Designing a minibinder for a GspE N-terminal domain protein

The target is a type II secretion system protein GspE N-terminal domain-containing protein from Planctomycetota.

Target sequence: MGVRLGELMVHKGLLSEDERNAILEAQLESGRPFGLLAEQMFGVSPRDVEQIWAEQFAELAEKIDPCTSSAAPEALACIERRQAWQFRTVPMRFEGSELVIATDAASLPRAMRFVGWRIARPCRFVLADPDALSMALQTYYPMAGLDSRTLAELTRDVSR

Starting binder: SRPVRELRDAFLQYMRAGIGDARKVLATSTDGKARREAAERLASLQDFEGRFLPQIELPLARS

Structure prediction before any mutation:
Amino acid sequence: MGVRLGELMVHKGLLSEDERNAILEAQLESGRPFGLLAEQMFGVSPRDVEQIWAEQFAELAEKIDPCTSSAAPEALACIERRQAWQFRTVPMRFEGSELVIATDAASLPRAMRFVGWRIARPCRFVLADPDALSMALQTYYPMAGLDSRTLAELTRDVSR
Amino acid sequence: SRPVRELRDAFLQYMRAGIGDARKVLATSTDGKARREAAERLASLQDFEGRFLPQIELPLARS
């Protein structure tokens, strides 16, 4: 686990390869978490460490097309319309006790923080293409003041 | 989901070790600057832990 975190930090320019190797050595001696050692030894900010953790979660998330998968009403009811749009999350279904939530890669770090505060259930994120996620949001959480048909018509002719 | 659980567990270990370090400084240091930095760090880590991952574990505690 620390090897993957360190690789991402080097890729993002937060550490040099030599600094990563020094942290790995210190980790073997102390058993302390890689991210904490990066902060203590080389001054990596805690916010940057948080972002790298979120990026790792994004890499591991399985993929879904929420436009071709029906969302269950009981899953949709776990959050409010405003929250779904603000955090770009669509709860799709329960698998046992686990709530499966669709989001996109750009939204995942913020969605994870939101779910941690809002939903007292085991959750698993699945990633959707941003356009497919937007269509699912319009379908399941239509915007206030517009119905989903009207909004879809307004956005249907988006050519650039 | 098992790789996500493993990543979550490693993340929680990081958060809890950082929280423990900050608490140790607050409990043992008389240096005002070090104490202020530790208090800010503690608040940031607890906020991040509270927002990010404990809610994914929380249903076990509620059942």

All structures and binding outcomes here are computer predictions, not measurements.

Q: Do the binder substitutions V4->I, D47->E and L53->F hurt binding?

A: No, predicted binding is essentially unchanged, so the starting design remains the incumbent. The pose shifts, but I4 rests against target F57 and L60 just as valine does. Positions 47 and 53, on the second helix, have little target contact before or after.

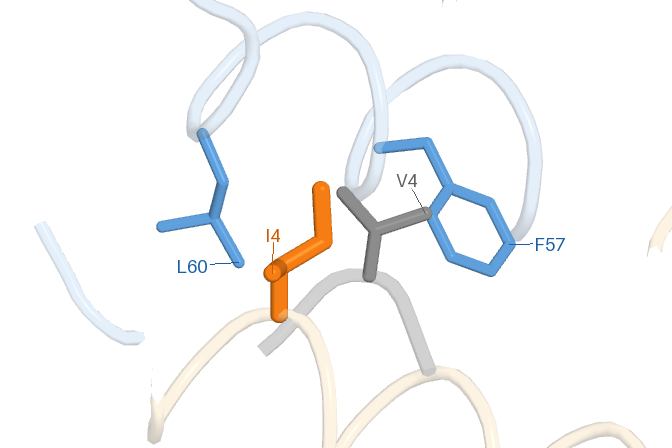
V4->I beside target F57 and L60, with the old side chain gray, the new one orange and target residues blue. These views use one predicted model apiece and draw its polar contacts as dashes; the description keeps to bonds found in a majority of the models.

Q: Characterise the effect of E6->H and D21->E on binding.

A: Unfavourable: predicted binding suffers. In the incumbent's first helix, E6 only grazes target M1, while D21 forms a salt bridge with target R32 and a hydrogen bond to Q40. Glutamate keeps the charge, but the variant has no reliable pose, so the cause is unclear.

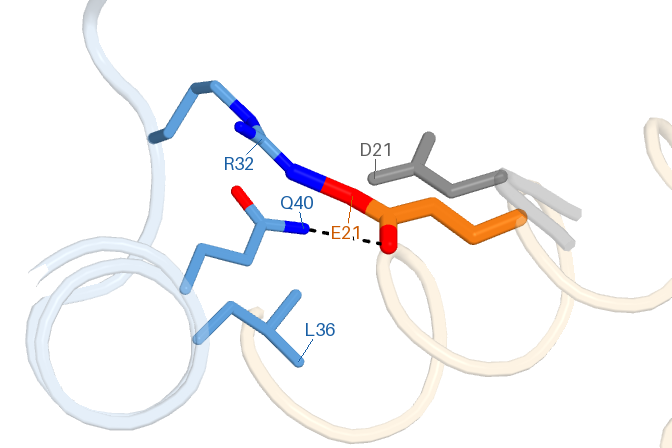
D21->E near target R32, L36 and Q40.

Q: Would G18->F and F52->L hurt how the binder sticks?

A: Yes, they are predicted to hurt. Binder G18 lies just within reach of target L36, and F52 sits against target M112. A ring in place of glycine might crowd the interface, but there is no trustworthy pose to check.

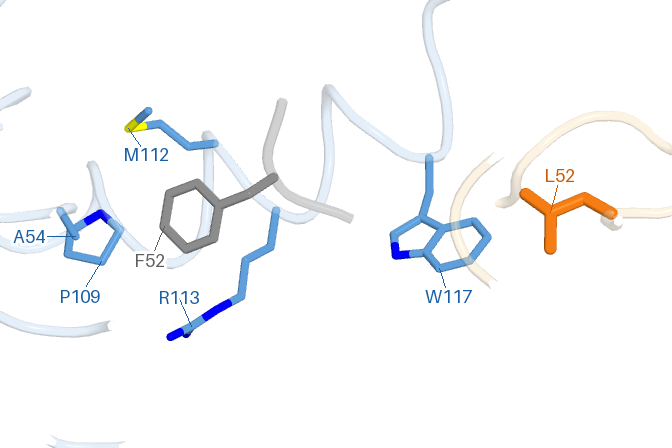
F52->L near target M112, R113 and W117, with the designs superimposed.

Q: With R23->E and F52->L, does binding go down?

A: No, predicted binding rises sharply, and this becomes the incumbent. Position 23 makes no lasting target contact with either charge. The pose shifts, and L52 meets target W53 and F57 as well as M112, suggesting that leucine fits this hydrophobic patch well. Binder F48 gains target W53, Q55 gains F57, and R51 trades W117 for M112. Neither substitution is isolated, though the result casts suspicion on G18->F in the previous round.

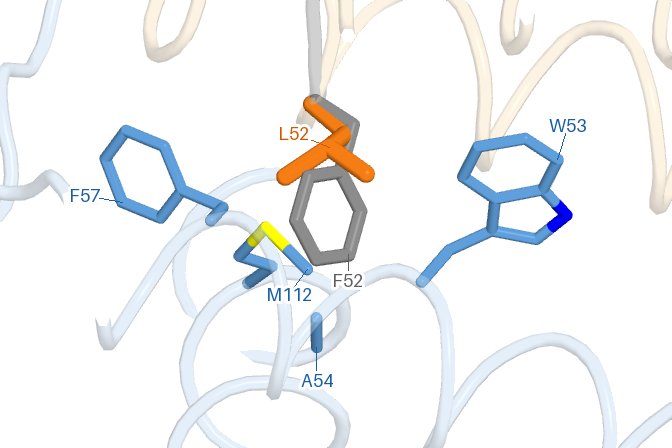
F52->L among target W53, A54, F57 and M112, with the designs superimposed.

Q: Any binding penalty from P3->F, F11->L and D21->S?

A: Yes, a large predicted penalty. In the incumbent, P3 touches target M1 and L60, F11 leans on W53, and D21 pairs with R32. Losing an aromatic ring and a salt bridge could both matter, but no dependable pose emerges.

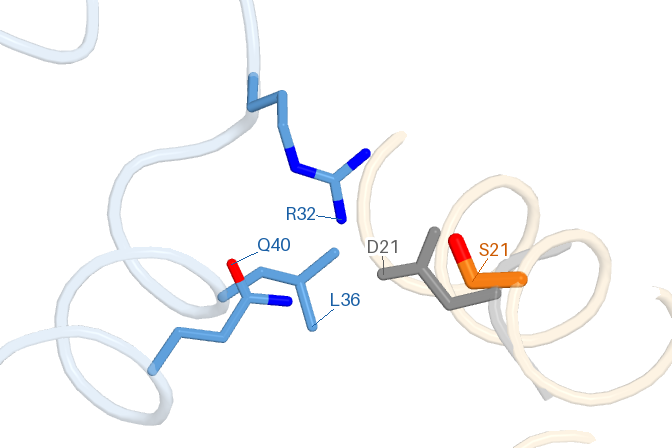
D21->S near target R32, L36 and Q40, with the designs superimposed.

Q: Do A17->K and Q55->N hurt binding?

A: Yes, predicted binding falls steeply. Binder A17 sits against target P33, while Q55 hydrogen-bonds to the backbone of target strand residues C123 and F125. Lysine may be too large and asparagine too short, though the variant's pose is too uncertain to tell.

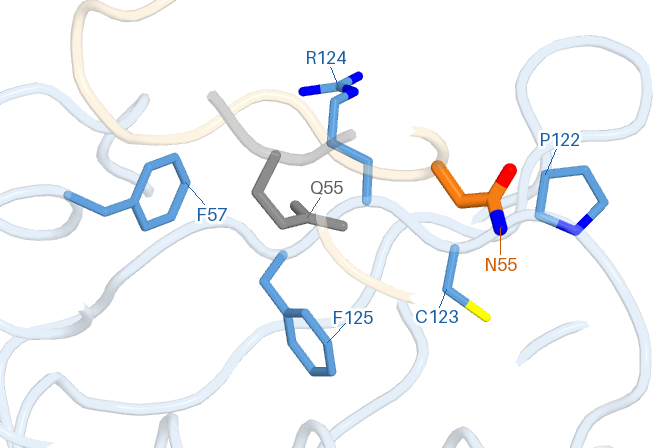
Q55->N near target F57, C123 and F125, with the designs superimposed.

Q: Characterise the effect of F48->H and L52->V.

A: Unfavourable: modelled binding weakens. The incumbent's F48 covers target E50 and W53, next to L52 on the hydrophobic patch. The variant docks differently, with V52 against target R82 and H48 grazing R118. A more polar ring and a shorter side chain may offer too little to hold the second helix in place.

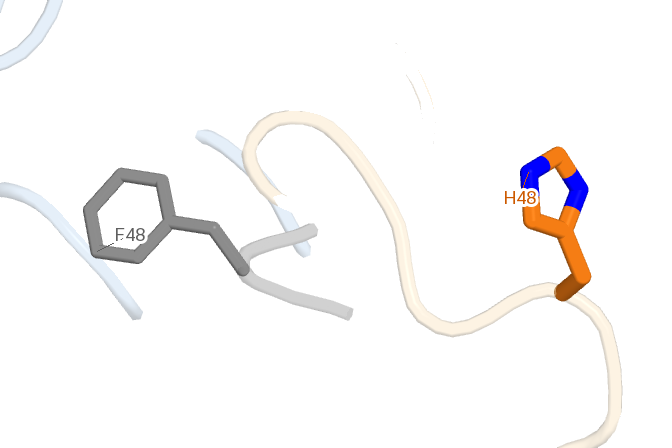
F48->H with the designs superimposed and no target residue near enough to draw.

Q: Would G18->A and L52->M hurt how the binder sticks?

A: Yes, they are expected to hurt. Binder A18 only brushes target L36, as glycine does, and M52 keeps leucine's partners while adding target A54. The contacts do not explain the loss.

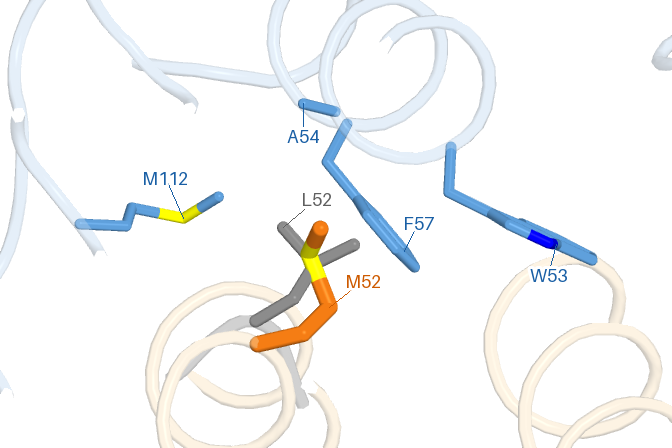
L52->M among target W53, A54, F57 and M112.

Q: With L7->W and F11->H, does binding go down?

A: Yes, predicted binding drops a long way. Binder W7 keeps leucine's contacts with target W53, Q56, F57 and L60, reaches M112 and hydrogen-bonds to the W53 backbone. H11 still touches target W53, but the pose shifts and binder F48 and L52 both lose that residue. Bulk on the first helix may displace the second, and histidine offers a less hydrophobic surface.

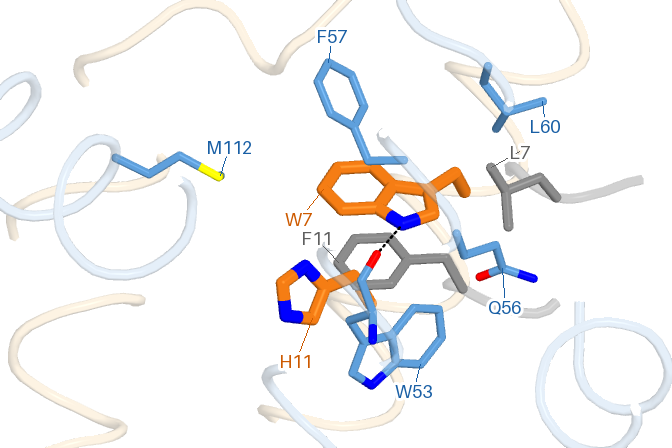
L7->W and F11->H beside target W53, Q56, F57, L60 and M112.

Q: Any binding penalty from R51->A and R62->Y?

A: Yes, a predicted penalty. Binder A51 keeps target M112 but no longer reaches G116. Near the binder's C-terminus, R62 forms salt bridges with target E95 and E98, whereas uncharged Y62 finds no stable partner. Losing that charge pairing plausibly contributes.

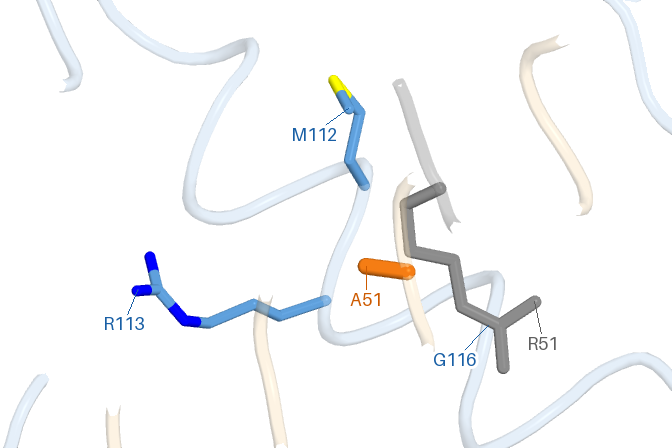
R51->A near target M112, R113 and G116.

Q: Do P3->D, Y14->H and Q55->W hurt binding?

A: Yes, computed binding is weaker. Binder D3 loses most of proline's contact with target M1 and L60. The shorter H14 gives up target P33, V49 and tyrosine's hydrogen bond to E39. W55 lies against target C123 and F125 without glutamine's backbone hydrogen bonds. Any of these losses could matter.

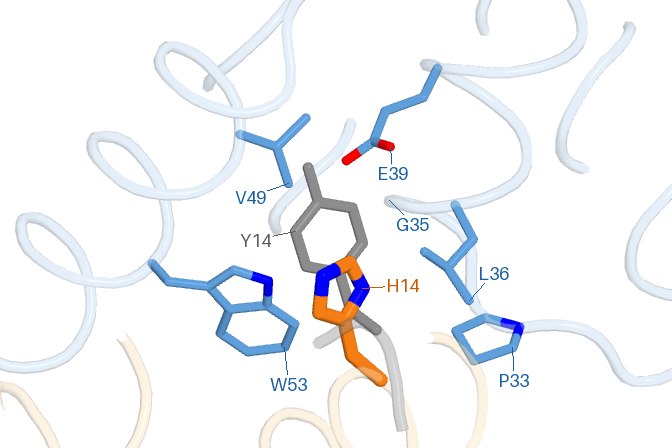
Y14->H near target G35, L36, E39, V49 and W53.

Q: Characterise the effect of D21->E, S44->G and R62->A.

A: Strongly unfavourable, as predicted by the models. Binder E21 preserves the links to target R32 and Q40, but A62 cannot form arginine's salt bridges. G44 loses a faint contact with target E50, and glycine may loosen the second helix. The pose shifts, pulling binder L52 off target W53 and costing Q55 its hydrogen bond to C123.

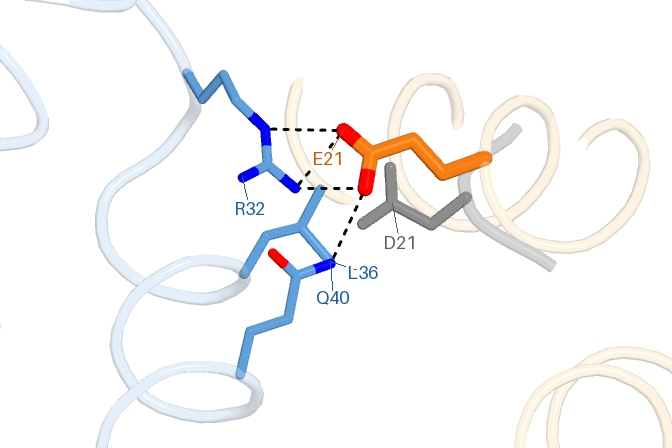
D21->E near target R32, L36 and Q40, with the designs superimposed.

Q: Would G18->N, F48->L and L58->H hurt how the binder sticks?

A: Yes, they are predicted to hurt badly. They add bulk near target L36, remove the ring lying on target E50 and W53, and put a polar group where leucine rests against target R124. Without a reliable pose, these effects cannot be separated.

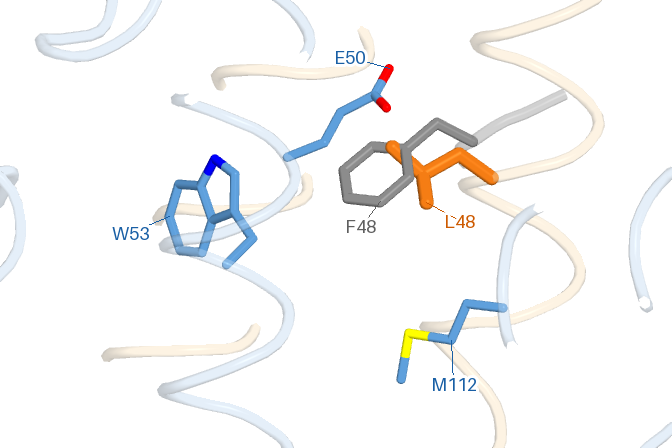
F48->L near target E50, W53 and M112.

Q: With A10->D, T30->S and P59->L, does binding go down?

A: No, predicted binding climbs greatly, making this the new incumbent. Binder D10 adds target M1 to alanine's contact with W53, and loop position 30 stays off the interface. P59 has no steady partner, whereas L59 meets target F57, L60 and A61. Binder R62 also swaps target E98 for E62. Leucine plausibly extends the hydrophobic contact and steadies the helix, though it is not tested alone.

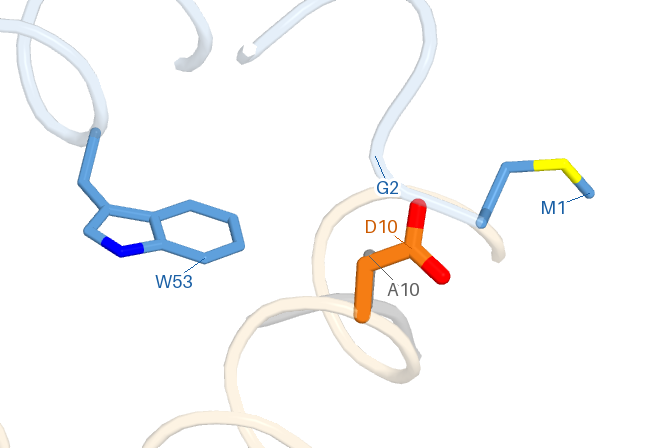
A10->D near target M1, G2 and W53.

Q: Any binding penalty from V4->I and D10->N?

A: None is predicted, and no bonus either, so the incumbent stays. Binder I4 touches target L60 more lightly than valine, and N10 keeps W53 but loses M1. The negative charge at position 10 appears dispensable.

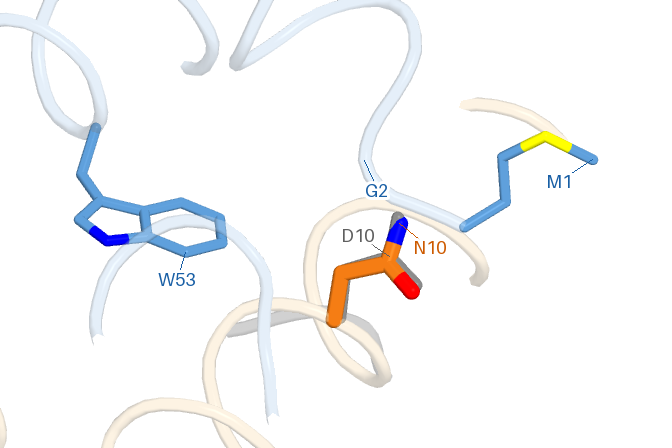
D10->N near target M1, G2 and W53.

Q: Do F11->W and Y14->M hurt binding?

A: Yes, predicted binding suffers heavily. Binder W11 adds target L5, V49 and a hydrogen bond to Q56, but M14 loses W53 and the hydrogen bond to E39. Binder L7 and D10 also lose target W53, suggesting that the new contacts cannot make up for disturbed packing around that ring.

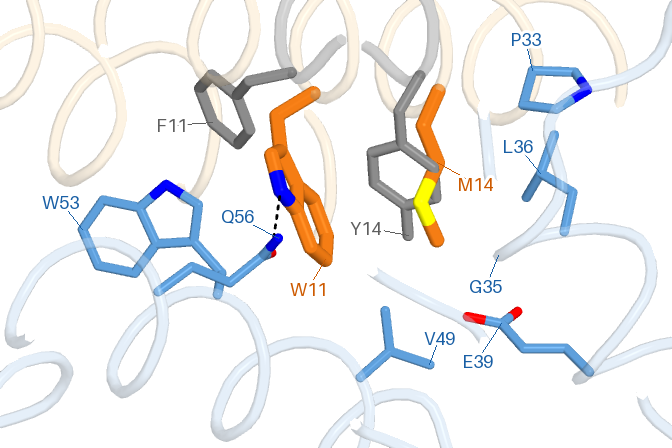
F11->W and Y14->M near target L36, E39, V49, W53 and Q56.

Q: Characterise the effect of Y14->R and L58->M.

A: Very unfavourable: predicted binding drops far. Binder Y14 lies among target G35, L36, V49 and W53, a largely nonpolar site that may suit arginine poorly despite nearby E39. Methionine is a milder change beside target R124, but no reliable pose settles the cause.

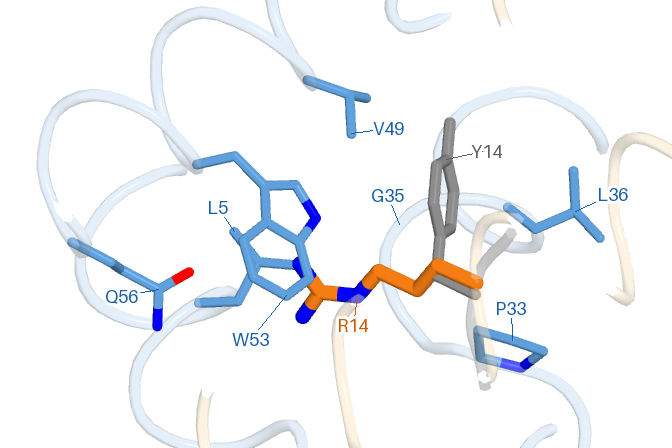
Y14->R near target G35, L36, V49 and W53.

Q: Would D10->L and Q13->I hurt how the binder sticks?

A: No, the prediction shows no real effect. Binder L10 touches target M1 and W53 as aspartate does, and I13 firms up glutamine's faint contact with P33. Extra hydrophobicity here seems to add little, and the incumbent stays.

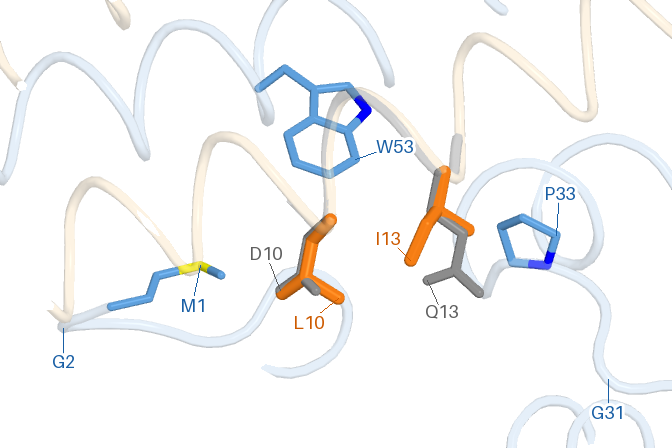
D10->L and Q13->I near target M1, P33 and W53.

The best design carries A10->D, R23->E, T30->S, F52->L and P59->L, and is predicted to bind far better than the starting binder.

Final binder: SRPVRELRDDFLQYMRAGIGDAEKVLATSSDGKARREAAERLASLQDFEGRLLPQIELLLARS

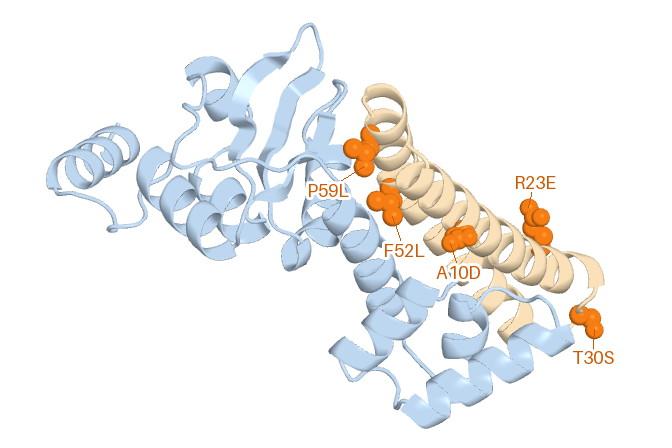
The final complex, with the target pale blue, the binder pale orange and changed side chains as orange spheres.

The predictions favour two helices gripping target W53, F57, L60 and M112 with binder leucines at 7, 52 and 59 and phenylalanines at 11 and 48. Around this core, they favour Y14 bonding to target E39, Q55 bonding to the C123 and F125 backbone, and salt bridges from binder D21 to target R32, R41 to E39, and R62 to E62 and E95. Binder positions 4, 10 and 13 tolerate some variation.

Because substitutions come in groups, individual preferences remain inferences. The predictions argue against enlarging binder G18 or A17, putting tryptophan at 7 or 11, replacing Y14 or Q55, and removing the charge at 62. Added contacts are no guarantee of better predicted binding, especially when packing around target W53 is lost.